Nanobody design against an Actinomycetes carrier domain-containing protein

Target, a carrier domain-containing protein from Actinomycetes (possibly one domain of it): MTSSTRQSAEELLDLLTTEFGATEGSTAETPFDMMEFDSLVLVEVAVELSRRFGTEVPHEEVQEAGNVTGTVELLKSKGVAV

Starting nanobody, numbered sequentially along the chain: QVQLVESGGGLVQVGGSLRLSCVVSGSSFRFYPVGWYRQAPGKRREMVADITGNGITNYAGSVKGRFTISRDNAKKTSYLQMNNVKPEDTGVYYCRLEGLTDYWGQGTQVTVSS

Predicted structure:
């Protein structure tokens, strides 16, 4: 895991905690269901990520990514500078 | 707590150039689109330009081709390069961090003189 990937994951975790209510004590490796994120919350997260980066981020792919670190890798695969 | 501070405003002659800066603290800057807005006396605040976290830009028709928005995620800063300014560009310029809750700066005055 690169320094850039770690920093981006910490920033995404902060976003999820601040704006989406991720459970206290969550880390970038905590599975989304352990953050108390259901499929509706993941849809909302995917919509916001798509809007904020101007690229399509399907919620199914966020679910498959499984956690914050996986989601950063997903964003990188779509050409997002994270 | 999120804070946005605009700077770089001032007096500029018609046809001149000016660069505005918006420095952001207290947020995960790269995950927020940034917008620049302006308000002339007696008018409503209007969008000038915005930029996504991935650098995709959008401009109001009145500034397209003259203004350029950019961002530097490492410095948590957005820039608005204003070229070939016109009297109608006079106003207070605000930056906006576009999350689920919007965050606004206090604004910087730009005055275009003939």
């Amino acid at each position: 895991m690169t320094s850039s990937t770690r920093q981006s994951a910490e920033e995404l975790l902060d976003l999820l905690t601040t704006e989406f209510g991720a459970t206290e004590g969550s880390t970038a490796e905590t599975p989304f269901d352990m953050m108390e994120f259901d499929s509706l919350v993941l849809v909302e997260v995917a919509v916001e990520l798509s809007r904020r980066f101007g690229t399509e981020v399907p919620h199914e792919e966020v679910q498959e990514a499984g956690n914050v670190t996986g989601t950063v890798e997903l964003l990188k695969s779509k050409g997002v500078a994270v | 707590q999120v804070q946005l501070v605009e700077s770089g405003g001032g007096l500029v002659q018609v046809g001149g150039s000016l660069r505005l800066s918006c420095v952001v603290s207290g947020s995960s800057f790269r995950f927020y689109p940034v917008g620049w807005y302006r308000q002339a006396p007696g008018k409503r605040r209007e969008m000038v330009a915005d930029i996504t976290g991935n650098g995709i830009t959008n401009y109001a028709g009145s500034v397209k081709g003259r203004f350029t928005i950019s961002r530097d995620n490492a410095k948590k800063t957005s820039y608005l390069q204003m070229n070939n300014v016109k009297p109608e560009d006079t106003g207070v310029y605000y930056c906006r961090l576009e999350g689920l809750t919007d965050y606004w700066g206090q604004g910087t005055q730009v005055t275009v003189s003939s």

The structures here were modeled rather than measured, so every effect on binding is a prediction.

1. Phe31→Trp, in the binder's CDR1, was predicted to boost binding. Phe31 had rested against the target's Glu11, Leu12, Leu15, Leu49 and Phe53, a largely hydrophobic patch formed by helices, while its backbone hydrogen-bonded to Arg52. Tryptophan kept all of this, reached further to Ser8, Leu75 and Val82, and added a hydrogen bond to Glu11. The larger indole ring, which carries a hydrogen-bond donor, probably filled the patch more completely. That seems to have outweighed losses elsewhere: the hydrogen bond from binder Ser28 to the backbone of target Glu11, and both the packing of Tyr32 and the backbone hydrogen bond of Leu100 with target Glu19. This variant became the running best.

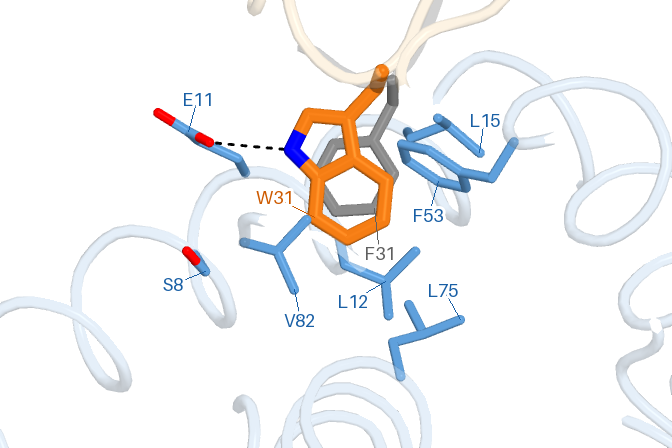
Phe31→Trp among target Ser8, Glu11, Leu12, Leu15, Phe53, Leu75 and Val82, with the old side chain in gray, the new one in orange and the target's residues in blue. Dashes in these pictures mark polar contacts in a single prediction; the description keeps to bonds found in a majority of the models.

2. Arg30→Tyr, also in CDR1, scored below the running best. Arginine had formed a salt bridge with target Glu11 and lain against Val82. Tyrosine gave up the salt bridge, stayed on Val82, and added packing on Phe53 and a hydrogen bond to the backbone of Ala81. Elsewhere, binder Tyr32 and Leu100 recovered their contacts with target Glu19 and Thr52 met target Arg52, but the backbone-to-backbone hydrogen bond between binder Gly53 and target Arg52 disappeared. The bulky ring may have shifted the neighboring CDR2, although such mixed changes did not single out a cause. Arg30 stayed.

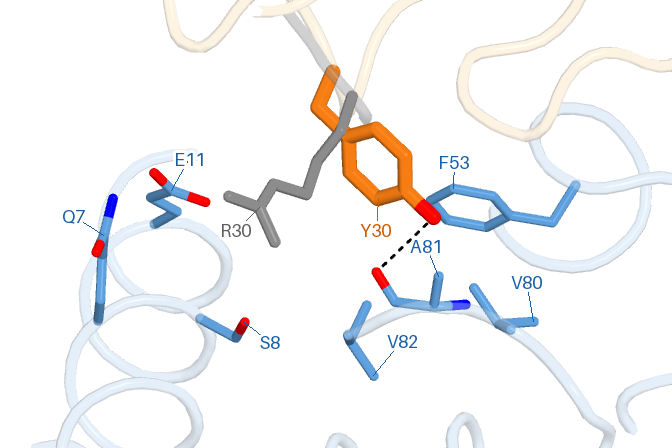
Arg30→Tyr near target Glu11, Phe53, Ala81 and Val82.

3. Ser28→Thr + Gly99→Tyr was far inferior to the running best by the score. The variant could not be placed on the target with confidence, leaving no new contacts to read. Ser28, in CDR1, had packed against target Glu11, while Gly99, in CDR3, had only grazed Glu19, Glu48, Arg51 and Arg52. A tyrosine ring may have been too much to fit among those charged side chains, but the effects of the two replacements could not be separated. Neither was kept.

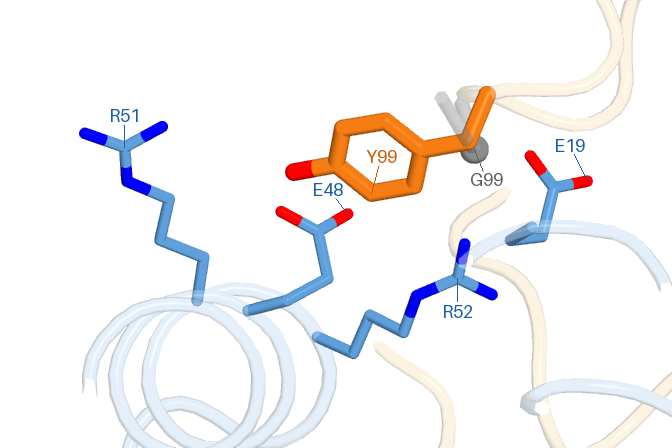
Gly99→Tyr beside target Glu19, Glu48, Arg51 and Arg52.

4. With Tyr32→Phe in CDR1, the design scored above the running best. In the Trp31 design, Tyr32 had hydrogen-bonded to target Glu19. Phenylalanine, which lacks the hydroxyl, lost that bond and packed against target Arg52 instead. Aromatic rings often lie favorably along arginine side chains, whereas an exposed hydrogen bond competes with water and may be worth little, which could explain why the exchange paid off. Phe32 joined Trp31 in the running best.

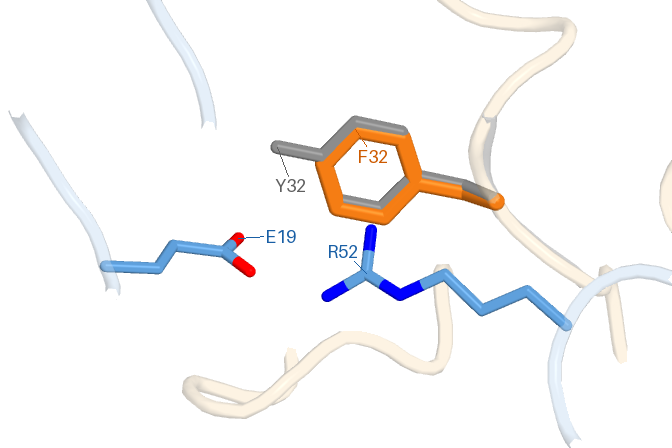
Tyr32→Phe with target Glu19 and Arg52.

5. Pro33→Phe was predicted to diminish binding sharply. Pro33, in CDR1, had sat against target Arg52, and with phenylalanine there the model found no reliable arrangement of the complex. Proline is compact and restricts the backbone, so the large ring may have crowded Arg52, loosened the loop next to Trp31, or both. The running best kept its proline.

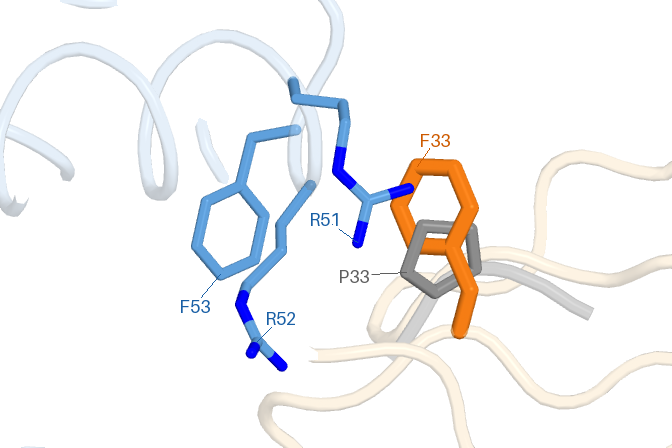
Pro33→Phe facing target Arg51, Arg52 and Phe53.

6. Phe32→Leu scored far below the running best. Phe32 had packed on target Arg52, whereas the leucine variant had no dependable binding mode. Leucine is hydrophobic too, but branched rather than flat. Since both tyrosine and phenylalanine had supported a modeled complex, the position appeared to need an aromatic ring, perhaps as much for shaping CDR1 as for touching the target. Phe32 was retained.

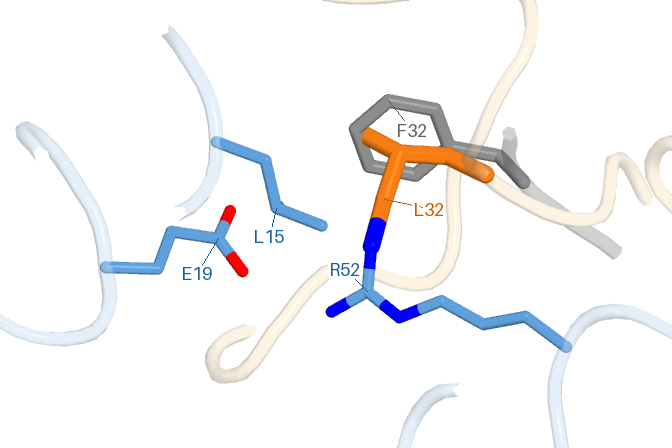
Phe32→Leu near target Leu15, Glu19 and Arg52.

7. Pro33→Val + Leu100→Gln was predicted to be harmful. In CDR1, valine packed against target Arg52 as proline had. In CDR3, Leu100 had covered target Glu19, Phe20 and Glu48, but glutamine held on to Glu19 alone. A new salt bridge between binder Glu98 and target Arg51 was not enough to compensate. The loss of nonpolar contact with Phe20 was a plausible cause, though a cost from removing the proline could not be excluded. Both replacements were dropped.

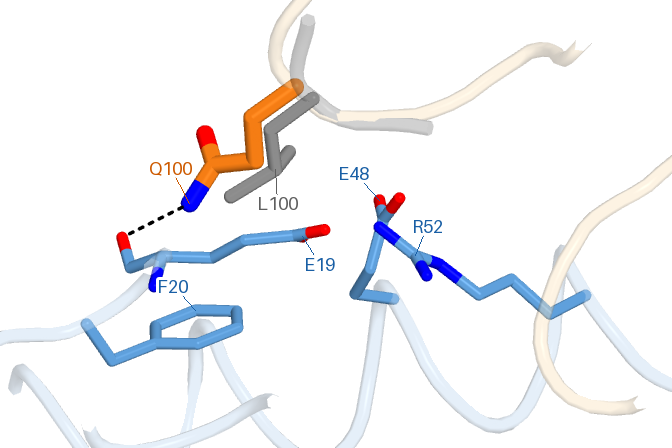
Leu100→Gln against target Glu19, Phe20, Glu48 and Arg52.

8. By the score, Asn54→Gln in CDR2 was far inferior to the running best. Asparagine had packed on target Phe53. The longer glutamine did the same, extended to Val80, and hydrogen-bonded to the backbone of Gly79 and Ala81, in the loop at the target's C-terminal end. Binder Leu100 also regained its backbone hydrogen bond to target Glu19. These contacts, all kept or gained, did not explain the result, and they showed that a busier interface need not be a more favorable one. Asn54 remained.

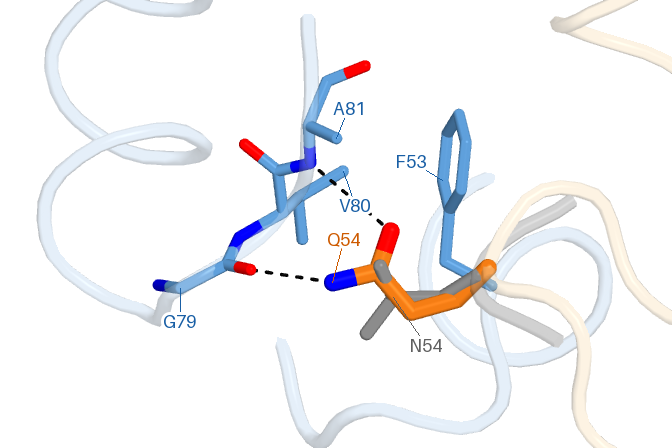
Asn54→Gln alongside target Phe53, Gly79, Val80 and Ala81.

9. Gly99→Pro was predicted to be very harmful. The CDR3 glycine had made only glancing contact with target Glu48, Arg51 and Arg52, yet replacing it left the position of the nanobody uncertain. Glycine permits backbone angles that proline cannot adopt. The loop may have needed that freedom, or simply the empty space, to present the flanking Glu98 and Leu100 to the target. The running best was unchanged.

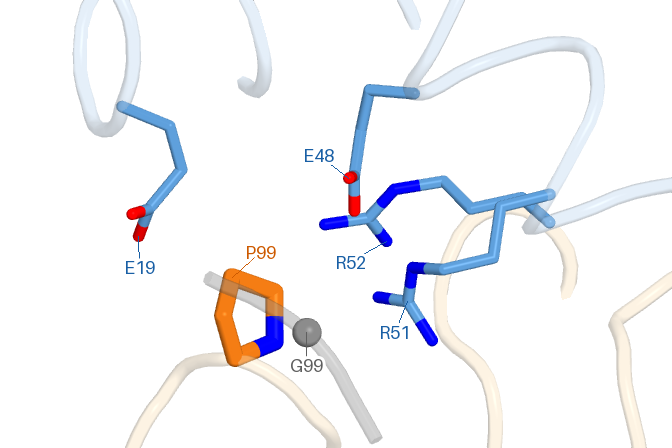
Gly99→Pro next to target Glu19, Glu48, Arg51 and Arg52.

10. Arg30→Val + Asp102→Ser was superior to the running best by the score. Valine gave up the salt bridge from Arg30 to target Glu11 and packed on target Val82. Position 102, in CDR3, had no consistent contact with the target as either aspartate or serine. Meanwhile, target Arg52 gained packing from binder Thr52 and lost it from Phe32. The salt bridge was evidently dispensable in this combination, so its loss may not have been the main trouble with Tyr30 in variant 2. A small nonpolar side chain could suit Val82 without disturbing CDR2, but Ser102 might have helped indirectly, and neither replacement was tested alone. Both were carried forward.

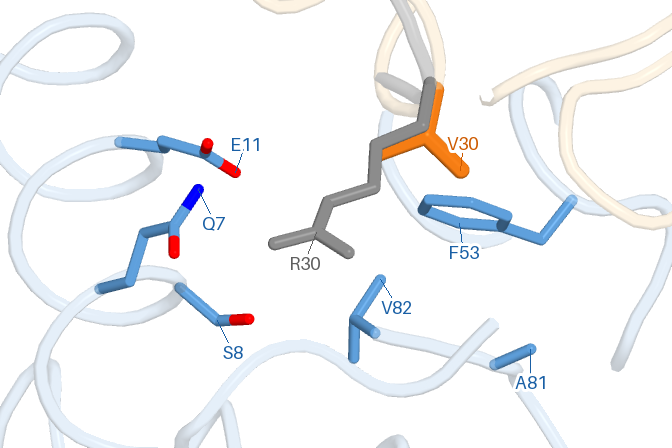
Arg30→Val near target Glu11, Phe53, Ala81 and Val82.

11. Thr52→Gly + Thr101→Leu scored well below the running best, by a wide margin. No trustworthy model of the complex emerged. Binder Thr52, in CDR2, had packed against target Arg52 and Phe53, whereas Thr101, in CDR3, had made no lasting contact. Glycine removed the side chain that did that packing and may have made the backbone more mobile beside the hydrogen bond of Gly53. This made it the likelier cause, although Leu101 could have altered CDR3. Both threonines stayed.

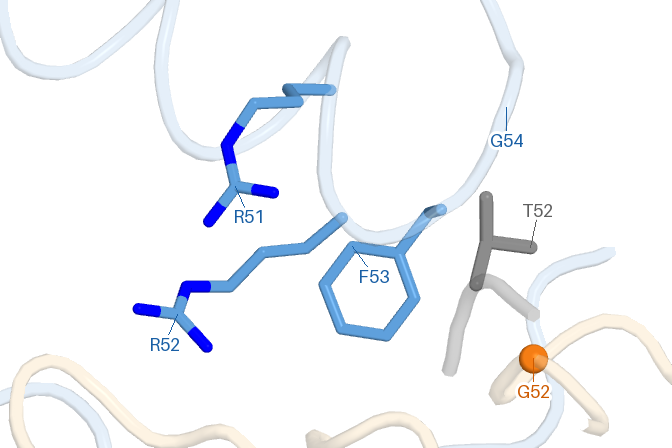
Thr52→Gly opposite target Arg51, Arg52, Phe53 and Gly54.

12. Gly99→Trp was predicted to diminish binding greatly. Where glycine had just brushed target Glu19, Glu48, Arg51 and Arg52, tryptophan yielded no convincing complex. The side chain that had suited the hydrophobic patch at position 31 faced charged surroundings here, and presumably too little room. Sparse contacts at a glycine had not signaled a cavity waiting to be filled, and the replacement was discarded.

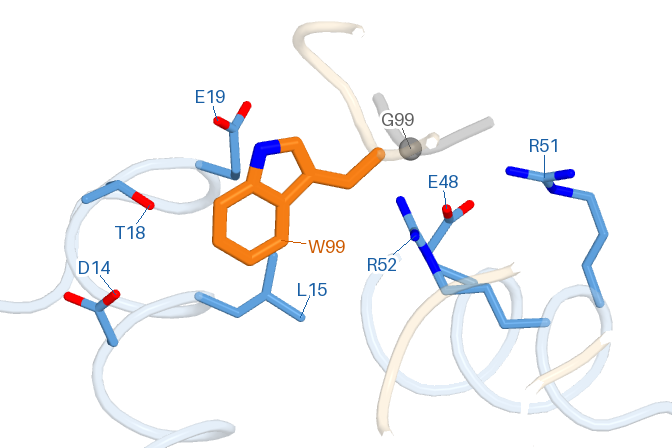
Gly99→Trp with target Leu15, Glu19, Glu48, Arg51 and Arg52.

13. Trp31→Asn + Asn54→Tyr was predicted to be severely harmful. The variant could not be docked with any certainty. Trp31 had made the most extensive contacts of any binder residue, including those with target Leu12, Leu15, Leu49, Phe53 and Leu75, and a small polar asparagine could hardly cover that nonpolar surface. Tyrosine also added bulk where Asn54 had met target Phe53, at a position where glutamine had already fared badly. Either replacement might have been enough to cause the drop, and neither was adopted.

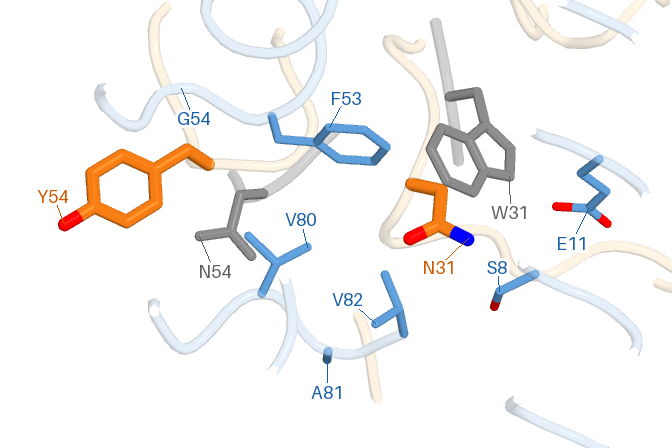
Trp31→Asn + Asn54→Tyr, with target Ser8, Glu11, Phe53, Val80, Ala81 and Val82.

14. Gly99→Asp left the design far inferior by the score. The glycine's faint contacts with target Glu19, Glu48, Arg51 and Arg52 gave way to a complex too uncertain to interpret. Aspartate could in principle have paired with the arginines, but it would also have been near the glutamates. Since proline and tryptophan had fared similarly, a need for glycine's small size or backbone freedom was a more general explanation than charge. Gly99 was kept.

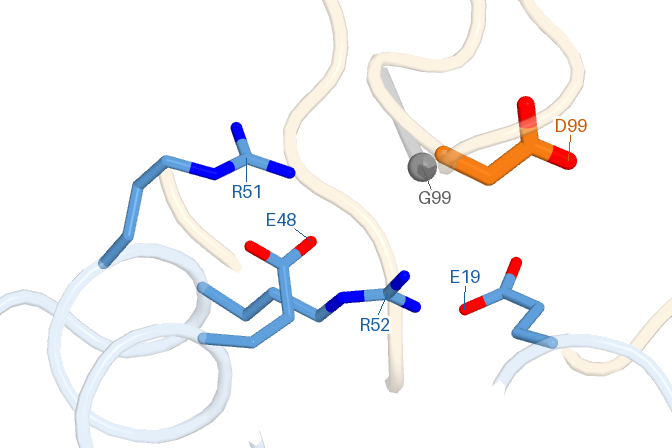
Gly99→Asp, laid onto the earlier design's pose, beside target Glu19, Glu48, Arg51 and Arg52.

15. Trp31→Phe + Asn54→Asp scored far below the running best. The model settled on no credible placement. Returning to phenylalanine removed the indole that had hydrogen-bonded to target Glu11 and reached Ser8, Leu75 and Val82, while aspartate put a negative charge where Asn54 had packed on target Phe53. Phe31 had supported a complex in the starting design, which cast suspicion on Asp54. Other positions had changed since then, however, so the blame could not be assigned. Trp31 and Asn54 stayed.

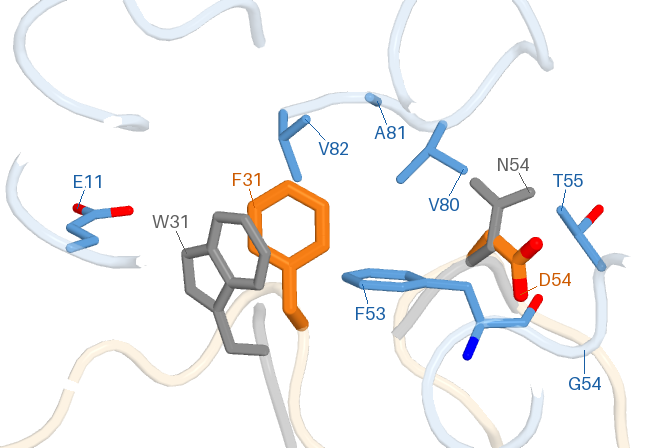
Trp31→Phe + Asn54→Asp, laid onto the earlier design's pose, with target Glu11, Phe53, Gly54, Val80, Ala81 and Val82.

16. Leu100→His was predicted to diminish binding substantially. Leucine had spanned target Glu19, Phe20 and Glu48, whereas histidine touched only Glu19, just as glutamine had in variant 7. This time the replacement stood alone, which strengthened the inference that the tip of CDR3 needed a nonpolar side chain able to reach Phe20. Leu100 was retained.

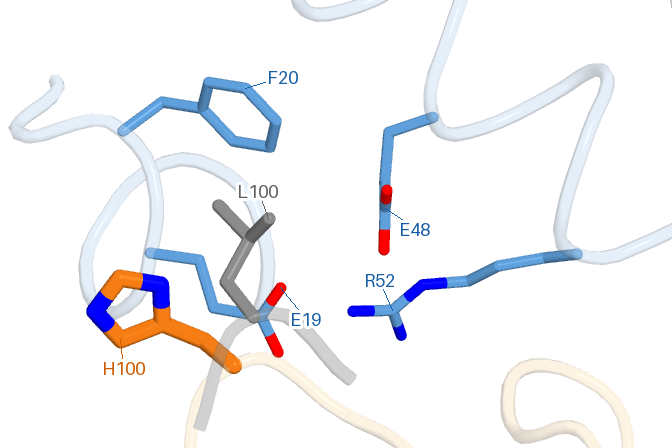
Leu100→His against target Glu19, Phe20, Glu48 and Arg52.

The best design overall was variant 10, which carried Arg30→Val + Phe31→Trp + Tyr32→Phe + Asp102→Ser. It scored far above the starting nanobody, and its interface was predicted with confidence.

Final sequence: QVQLVESGGGLVQVGGSLRLSCVVSGSSFVWFPVGWYRQAPGKRREMVADITGNGITNYAGSVKGRFTISRDNAKKTSYLQMNNVKPEDTGVYYCRLEGLTSYWGQGTQVTVSS

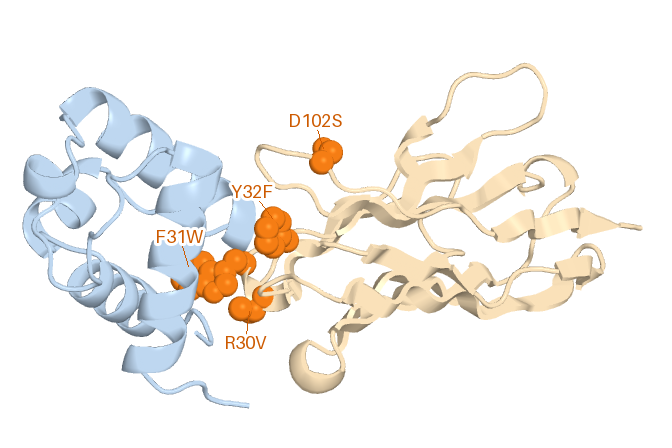
The whole final complex, with the target in pale blue, the binder in pale orange and the side chains that differ from the start as orange spheres.

Against this target, the predictions favored an interface centered on a large aromatic at binder position 31. Tryptophan there covered the hydrophobic patch of target Leu12, Leu15, Leu49, Phe53 and Leu75 and hydrogen-bonded to Glu11. Around it, they favored an aromatic ring at 32, preferably phenylalanine, and a compact proline at 33 against target Arg52. Valine at 30, resting on target Val82, did well when paired with serine at 102. In CDR2, the preferred design kept Thr52 and Asn54 on target Phe53, Ile56 on target Gly54, and the backbone hydrogen bond from Gly53 to target Arg52. In CDR3, it kept the backbone hydrogen bond from Glu98 to target Arg51, glycine at 99, and a nonpolar leucine at 100 reaching target Phe20.

The predictions argued against every side chain tried at 99, polar residues at 100, tyrosine at 30, leucine at 32, phenylalanine at 33 and glutamine at 54. Paired replacements also cautioned, less conclusively, against shrinking Trp31, removing the side chain of Thr52, or putting bulk or charge at 54. Extra hydrogen bonds and salt bridges were a poor guide on their own, and the favored designs combined close nonpolar packing with loop residues that probably preserved the binder's shape.